# Computed effects of mutations in a 90-residue minibinder against a Methylopila toxin

The target was a toxin protein from the bacterium Methylopila, of which the sequence modelled here may be a single domain. All structures and rankings came from a structure prediction model, and none has been confirmed by experiment.

Target sequence: MAYRTTAAAKADLFALFRYGVENFGVAKADAYFSDLLDALDLVSDAPGVGVARPELDPPCRVLFHRLHAIYYGVESDGGVLILRVLHATRDWRRHL

The site lay mostly on target helices. Its greasy part comprised Leu13, Phe14, Phe17, Val21, Val26, Phe33 and Leu37. Charged target residues were set among these: Lys10, Arg18, Glu22 and Asp30. Target loop residues Thr5 and Gly25 lay at the margins.

Starting binder: DEEEEEVSEEEVIKELKKMIKKLPGKERELAERMLELLEEIDDNPEEFPEFEKLFKEFMKIFDDSNSIKLLRVFLLFSVLFKRKLKRAKR

The predicted pose of the binder on its target:
Amino acid sequence: MAYRTTAAAKADLFALFRYGVENFGVAKADAYFSDLLDALDLVSDAPGVGVARPELDPPCRVLFHRLHAIYYGVESDGGVLILRVLHATRDWRRHL
Amino acid sequence: DEEEEEVSEEEVIKELKKMIKKLPGKERELAERMLELLEEIDDNPEEFPEFEKLFKEFMKIFDDSNSIKLLRVFLLFSVLFKRKLKRAKR
């Protein structure tokens, strides 16, 4: 399963897991995180599942999954690069 | 002692063991060694330097890796180690 993450996406994922552990306990945080990882695998296997957002900087695709939006691009070698994983309740033009 | 509350140390260790079993080869072996030291560390404070050495090695693997499967394990170890270190300084 071949996707990569930016440093920013790795930090996003760390922060959301930490938040889950601190607020809901390890078991619930792990269940949600595992489900999110499955969504990243889906994006890697079928990059077309997200909605194209050519107006964003950088231009990317977005998949909404539960409480988060997964921002990703397809690189020249065909691999998927996860750009950010952000809470889905905000207008994201300001946060990319 | 009585560090309060939050997530219990016993529950963190229980979940951490489950996660370690899912790790590939050498990451699993390193994490298993770390957990062994950590479970003995209250009675064997001379093991702090060895655990710290292994934790830095694990952190380097996590930083160098494009895989995020280590993230959960790394965070839980940092929680446990921080608590153990705080207890030892008292």
């Amino acid at each position: 399963m071949a996707y990569r993450t930016t440093a920013a996406a790795k930090a996003d994922l760390f922060a959301l897991f930490r938040y889950g552990v601190e607020n809901f306990g390890v078991a619930k945080a792990d269940a949600y995180f595992s489900d999110l990882l499955d969504a990243l695998d889906l994006v890697s296997d079928a990059p077309g599942v997200g909605v194209a957002r050519p107006e964003l900087d950088p231009p990317c695709r977005v998949l909404f999954h539960r409480l988060h939006a997964i921002y990703y691009g397809v690189e020249s070698d065909g691999g998927v690069l996860i750009l950010r994983v952000l809470h889905a309740t905000r207008d994201w033009r300001r946060h990319l | 002692d009585e560090e309060e509350e939050e997530v219990s140390e016993e529950e963190v260790i229980k979940e951490l063991k489950k996660m370690i079993k899912k790790l590939p080869g050498k990451e699993r072996e390193l994490a298993e060694r770390m957990l062994e030291l950590l479970e003995e560390i209250d009675d064997n404070p001379e093991e702090f330097p060895e655990f710290e050495k292994l934790f830095k090695e694990f952190m380097k693997i996590f930083d160098d890796s494009n895989s995020i499967k280590l993230l959960r394990v790394f965070l839980l170890f940092s929680v446990l180690f921080k608590r153990k270190l705080k207890r030892a300084k008292r």

In the starting model, helix 4 of the binder covered most of the greasy surface. Binder Leu71 packed against target Leu13, Phe14, Phe17 and Phe33, and binder Leu75 against target Phe14, Phe17 and Arg18. Between them, binder Arg72 formed a salt bridge with target Asp30. Near the end of binder helix 3, Phe62 and the loop residue Ser65 each made a backbone hydrogen bond to target Lys10. This design was the first baseline.

1. The first mutant carried Arg72 to Gln, in binder helix 4. It was predicted to bind worse than the baseline, which was retained. Arg72 had packed on target Phe17 and Phe33, paired with target Asp30 and hydrogen-bonded to target Ser34. The model gave Gln72 no settled position. Gln is polar but uncharged, so the loss of a positive charge opposite Asp30 probably contributed.

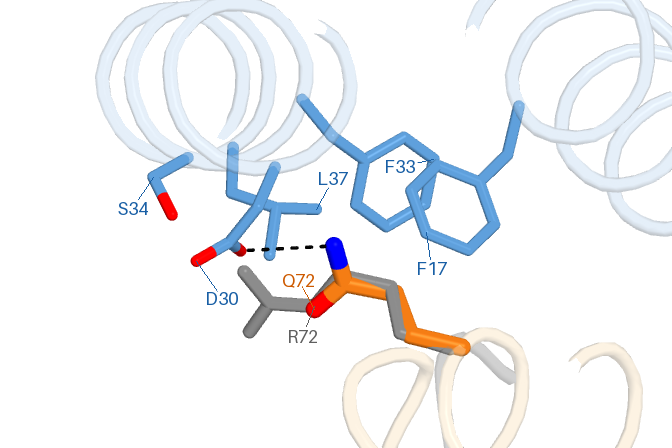
Arg72 to Gln, with the old side chain in gray, the new one in orange and target residues Phe17, Asp30, Phe33, Ser34 and Leu37 in blue. Each close-up shows one of several predicted models, with close polar atoms joined by dashes; the description keeps to bonds found in a majority of the models.

2. The second mutant carried Leu75 to Ala, one helical turn after Leu71. The modelled interface improved by a large margin, and this design became the new baseline. The much smaller Ala75 still packed on target Phe14, Phe17 and Arg18, as Leu75 had. Binder Val79 gained contacts with target Arg18 and Glu22, while binder Asn66 lost a hydrogen bond to the target backbone and binder Leu76 lost its packing on target Val26. A plausible reading is that a small side chain suited this position better than a bulky one.

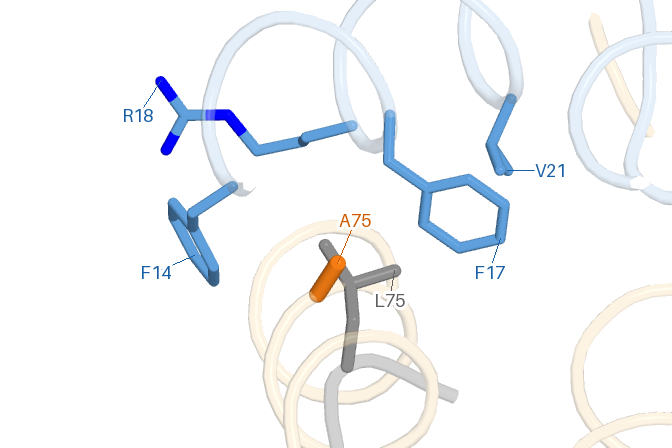
Leu75 to Ala, shown with target residues Phe14, Phe17, Arg18 and Val21.

3. Leu71 to Ala, also in helix 4, was tested on the new baseline. This mutant ranked far lower, and the baseline stayed in place. Leu71 had packed on target Leu13, Phe14, Phe17 and Phe33, whereas Ala71 only grazed Phe14 and Phe33. Binder Arg72 also lost its packing on target Asp30 and its hydrogen bond to target Ser34. The likely cause was too little greasy surface to cover the target's aromatic residues.

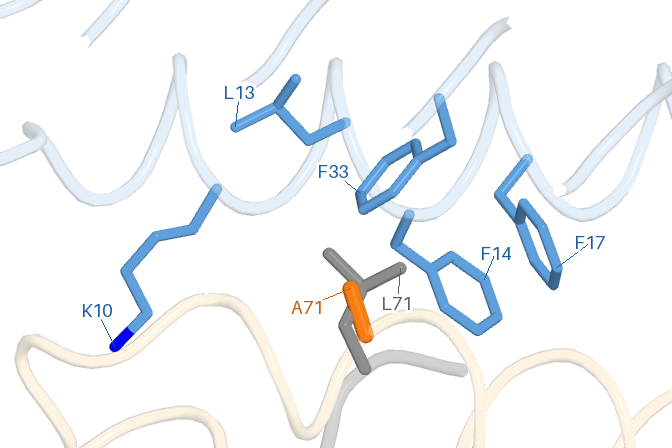
Leu71 to Ala, shown with target residues Lys10, Leu13, Phe14, Phe17 and Phe33.

4. Phe62 to Leu changed a residue near the end of binder helix 3. The mutation was expected to reduce affinity, and it was not kept. Phe62 had packed on target Lys10 and bonded to it through its backbone; Leu62 made only slight contact with Lys10, and the hydrogen bond was gone. Farther away, binder Ile68 gained packing on target Phe33, but Leu71 lost Phe17 and Arg72 lost two of its contacts. The smaller, non-aromatic side chain may have covered Lys10 less well, although the wider changes prevent a firm assignment.

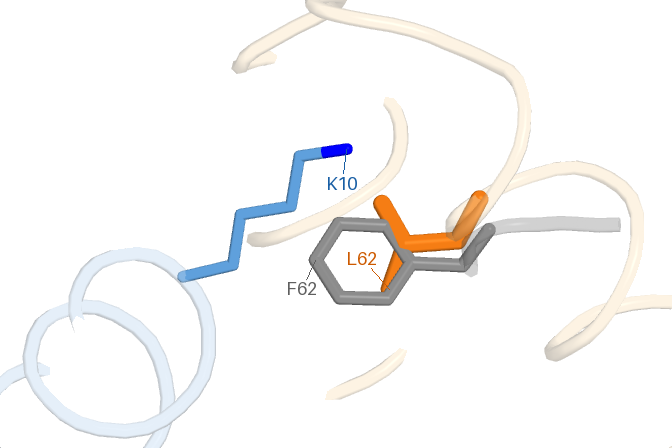
Phe62 to Leu, shown with target residue Lys10.

5. Val79 to Glu placed a negative charge in helix 4. Predicted binding diminished severely, so the baseline was unchanged. Val79 had packed on target Arg18 and Glu22, but Glu79 had no well-defined position in the model. Glu could in principle attract Arg18, yet it would also repel Glu22 and give up the nonpolar contact, which may explain the loss.

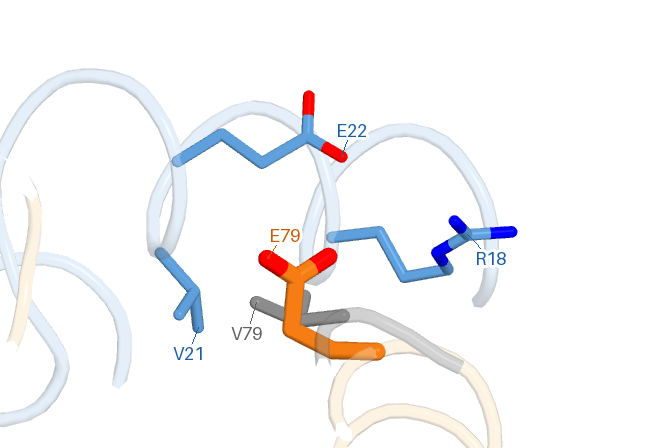
Val79 to Glu, shown with target residues Arg18, Val21 and Glu22.

6. Arg72 to His returned to the position facing target Asp30. This mutant was predicted to bind far worse than the baseline and was set aside. Arg72 had contacted target Phe17 and Phe33, paired with Asp30 and hydrogen-bonded to Ser34, and none of these contacts was reliably replaced by His72. His is shorter than Arg and mostly uncharged at neutral pH, so a weakened attraction to Asp30 is again a reasonable inference.

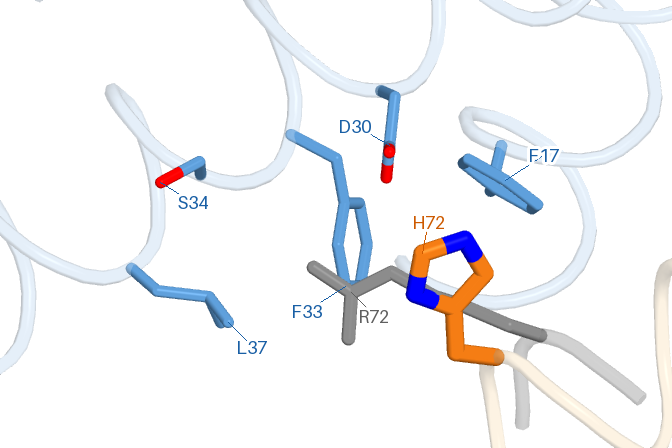
Arg72 to His, shown with target residues Phe17, Asp30, Phe33, Ser34 and Leu37.

7. Arg72 to Lys tested the other long, positively charged side chain at this position. The mutant ranked higher than the baseline and replaced it. Lys72 kept the salt bridge with target Asp30 and the packing on target Phe17 and Phe33, but lost the hydrogen bond to target Ser34. Elsewhere, binder Val7 gained packing on target Glu22, Ile68 on target Phe33, and Ser78 a hydrogen bond to target Arg18, while Leu76 lost target Phe17. Retained positive charge fits the result, but the contacts do not settle why Lys outranked Arg.

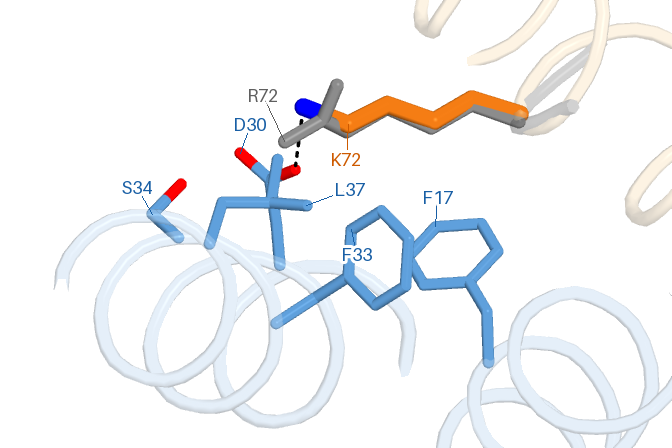
Arg72 to Lys, shown with target residues Phe17, Asp30, Phe33, Ser34 and Leu37.

8. Ser8 to Leu altered a loop near the start of the binder. Predicted binding was essentially unchanged, and the baseline was kept. Ser8 had no steady target contact. Leu8 lightly touched target Val21, Glu22 and Gly25, but the neighbouring Val7 lost its packing on Glu22 and Gly25. The new greasy contact may simply have offset the old one.

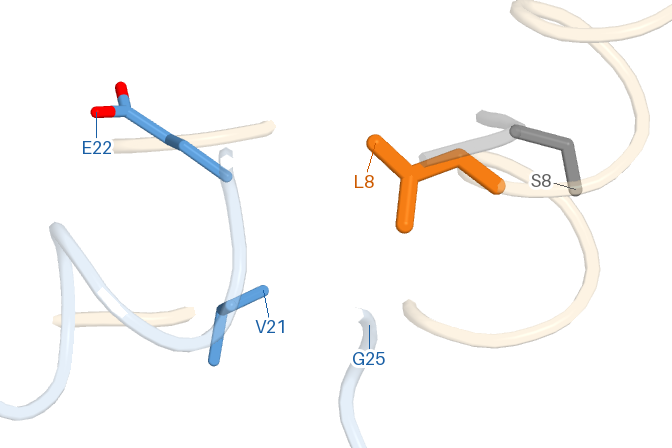
Ser8 to Leu, shown with target residues Val21, Glu22 and Gly25.

9. Leu71 to Ile exchanged one greasy side chain for another of equal size but different branching. The modelled interface deteriorated, and the mutation was not carried forward. Ile71 still packed on target Leu13, Phe14 and Phe33 but lost Phe17. Binder Ser78 also lost its hydrogen bond to target Arg18, and binder Lys82 came close to that like-charged residue. Since size and greasiness were preserved, side-chain shape probably mattered here too.

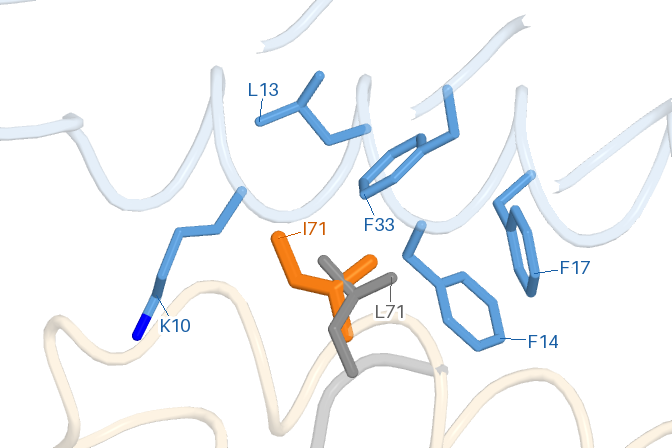
Leu71 to Ile, shown with target residues Lys10, Leu13, Phe14, Phe17 and Phe33.

10. Leu16 to Phe enlarged a side chain in binder helix 1. It was expected to reduce affinity greatly, and the baseline stood. Neither Leu16 nor Phe16 had a steady contact with the target, so the effect must have been indirect. Binder Leu71 lost target Phe17, and Ser78 lost its hydrogen bond to target Arg18. The larger ring may have disturbed packing within the binder, but the contacts do not show this.

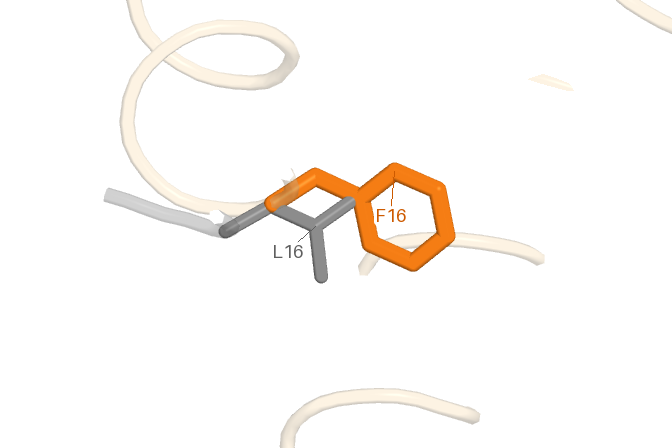
Leu16 to Phe, with no target residue close enough to be drawn.

11. Leu71 to Ser put a small, polar side chain at the centre of the greasy contact. This mutant ranked far below the baseline, which was retained. Of the four target residues covered by Leu71, Ser71 lightly touched only Phe14. Binder Val79 also lost its packing on target Arg18. Ser offered neither the size nor the greasiness to cover these aromatic residues, the probable source of the loss.

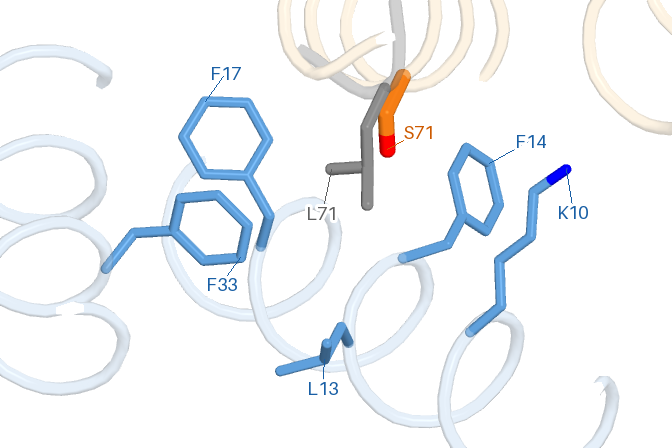
Leu71 to Ser, shown with target residues Lys10, Leu13, Phe14, Phe17 and Phe33.

12. Asn66 to Asp added a negative charge in the loop before binder helix 4. The ranking barely moved, and the baseline was kept. Both side chains made only marginal contact with target Thr5 and Lys10. The added charge near Lys10 brought no predicted gain, perhaps because the contact remained so slight.

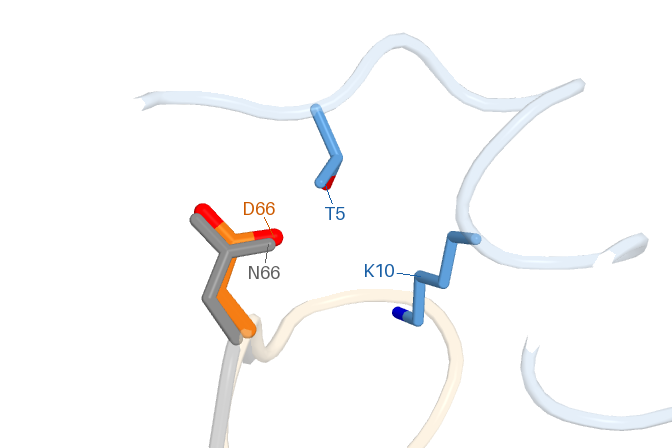
Asn66 to Asp, shown with target residues Thr5 and Lys10.

13. Asp63 to Glu lengthened an acidic side chain at the end of binder helix 3. Predicted binding was about level with the baseline, which was not replaced. Residue 63 made a backbone hydrogen bond to target Lys10 both before and after the mutation. With that bond and the negative charge preserved, a neutral result was unsurprising.

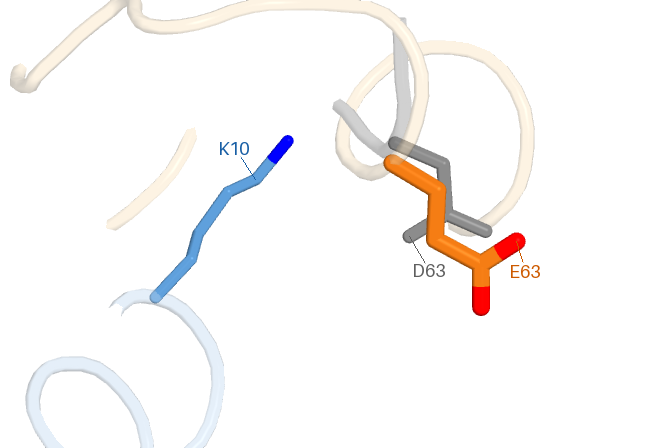
Asp63 to Glu, shown with target residue Lys10.

14. Ser78 to Pro introduced proline into binder helix 4. The modelled interface deteriorated sharply, and the mutation was dropped. Ser78 had hydrogen-bonded to target Arg18; Pro78 instead packed on target Phe14. Binder Val7 lost its packing on target Glu22, and binder Lys82 lost its salt bridge with the same residue. Proline commonly disrupts helices, which may account for the broader losses.

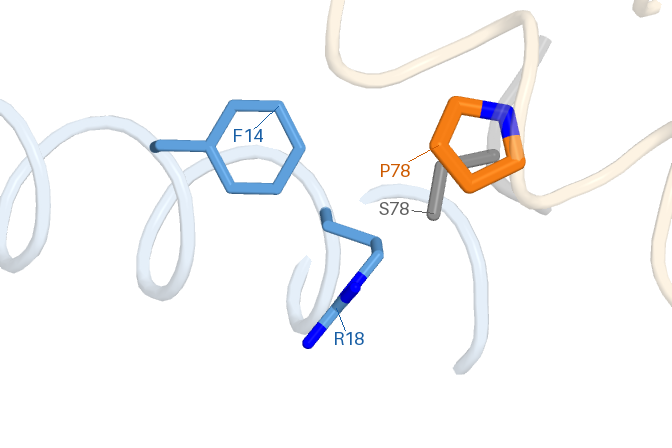
Ser78 to Pro, shown with target residues Phe14 and Arg18.

15. Glu15 to Lys reversed a charge in binder helix 1. The mutant was predicted to bind worse, leaving the baseline in place. Lys15 kept the packing on target Val26 and even gained a salt bridge with target Asp30. However, binder Val79 lost its packing on target Arg18, and binder Lys82 moved close to that like-charged residue. Asp30 was already paired with binder Lys72, so a second positive charge may have added little.

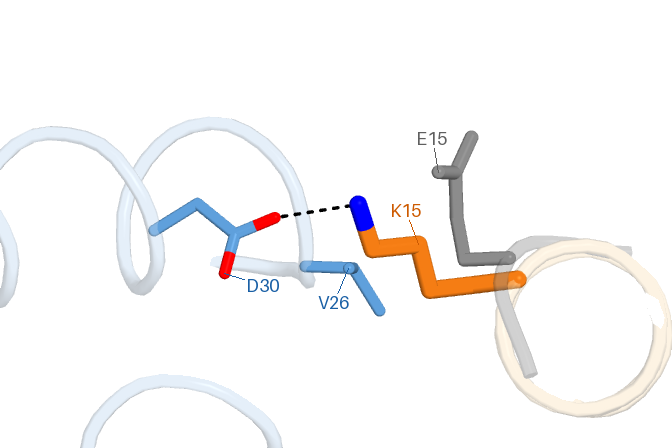
Glu15 to Lys, shown with target residues Val26 and Asp30.

16. Ser65 to Ala changed the loop between binder helices 3 and 4. It ranked lower than the baseline and was not adopted. The backbone hydrogen bonds from binder residues 65 and 62 to target Lys10 both disappeared, as did the one from Ser78 to target Arg18. Ala has a backbone like that of Ser, so the loss suggests a shift in the loop rather than a missing side-chain contact.

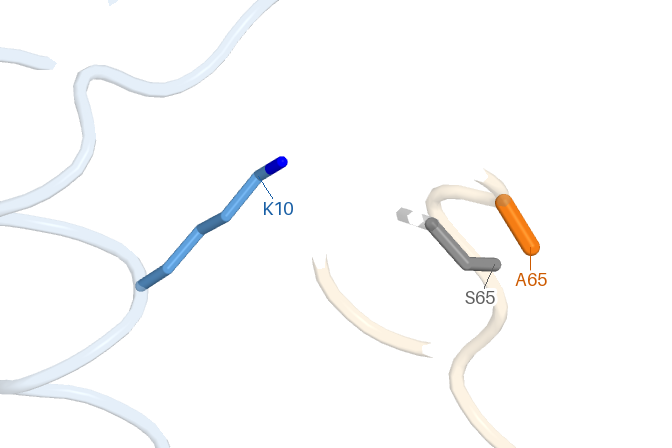
Ser65 to Ala, shown with target residue Lys10.

17. Leu37 to Val trimmed a greasy side chain in binder helix 2. No meaningful change in binding was predicted, and the baseline remained. Neither binder Leu37 nor its replacement steadily touched the target, consistent with the neutral result.

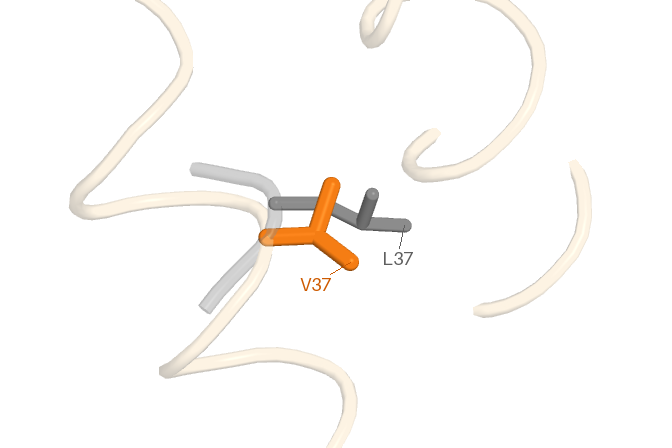
Leu37 to Val in the binder, with no target residue close enough to be drawn.

18. Val7 to Tyr placed a larger aromatic side chain in the loop near the start of the binder. The mutant ranked level with the baseline and did not replace it. Val7 had packed on target Glu22 and Gly25; Tyr7 kept Glu22 but lost Gly25. The extra size brought no additional contact, in keeping with the absence of a gain.

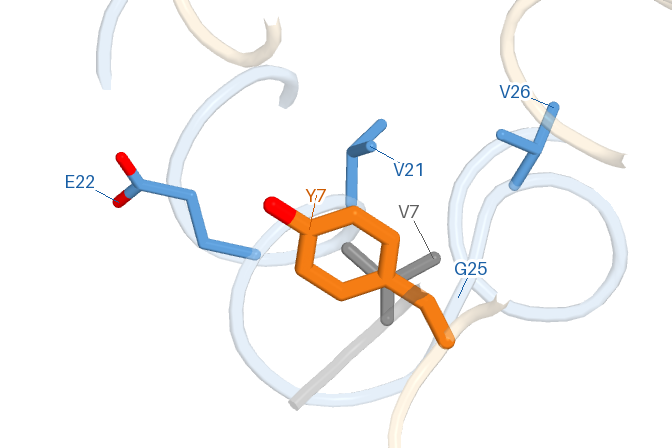
Val7 to Tyr, shown with target residues Val21, Glu22, Gly25 and Val26.

The best design overall combined Leu75 to Ala with Arg72 to Lys and ranked far above the starting binder.

Final binder: DEEEEEVSEEEVIKELKKMIKKLPGKERELAERMLELLEEIDDNPEEFPEFEKLFKEFMKIFDDSNSIKLLKVFALFSVLFKRKLKRAKR

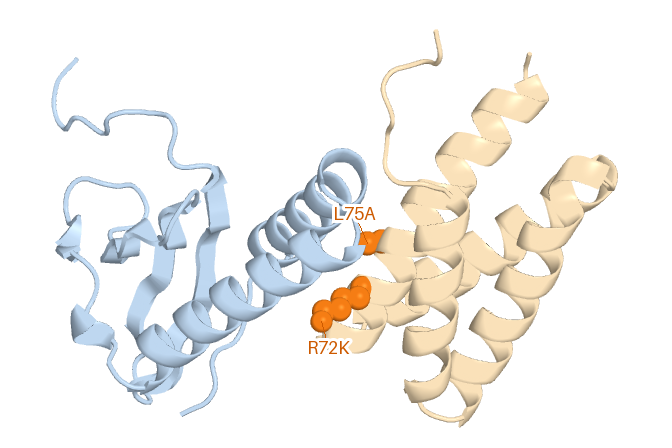
The whole final complex, with the target in pale blue, the binder in pale orange and the side chains that differ from the start as orange spheres.

**What this target wants from a binder**

The predictions favored a greasy helix against target Leu13, Phe14, Phe17 and Phe33, with binder position 71 at its centre. Leu was the best side chain tried there: Ile ranked lower, and Ala and Ser much lower. Position 75 favored small Ala over bulky Leu, so more greasy bulk was not always better.

Position 72 favored a long, positively charged side chain facing target Asp30. Lys ranked above Arg, while Gln and His ranked below it. Position 79 favored nonpolar Val beside target Arg18 and Glu22, and Glu was strongly disfavored.

Around target Lys10, the predictions favored Phe at position 62 and Ser at 65, together with the backbone hydrogen bonds found there. Proline at position 78 and a larger ring at position 16 were best avoided, although the latter effect was not explained by direct contacts. Adding a positive charge at position 15 was also unfavorable, despite its new salt bridge. The single mutations tried at binder positions 7, 8, 37, 63 and 66 were close to neutral, which makes these positions less promising places to seek gains.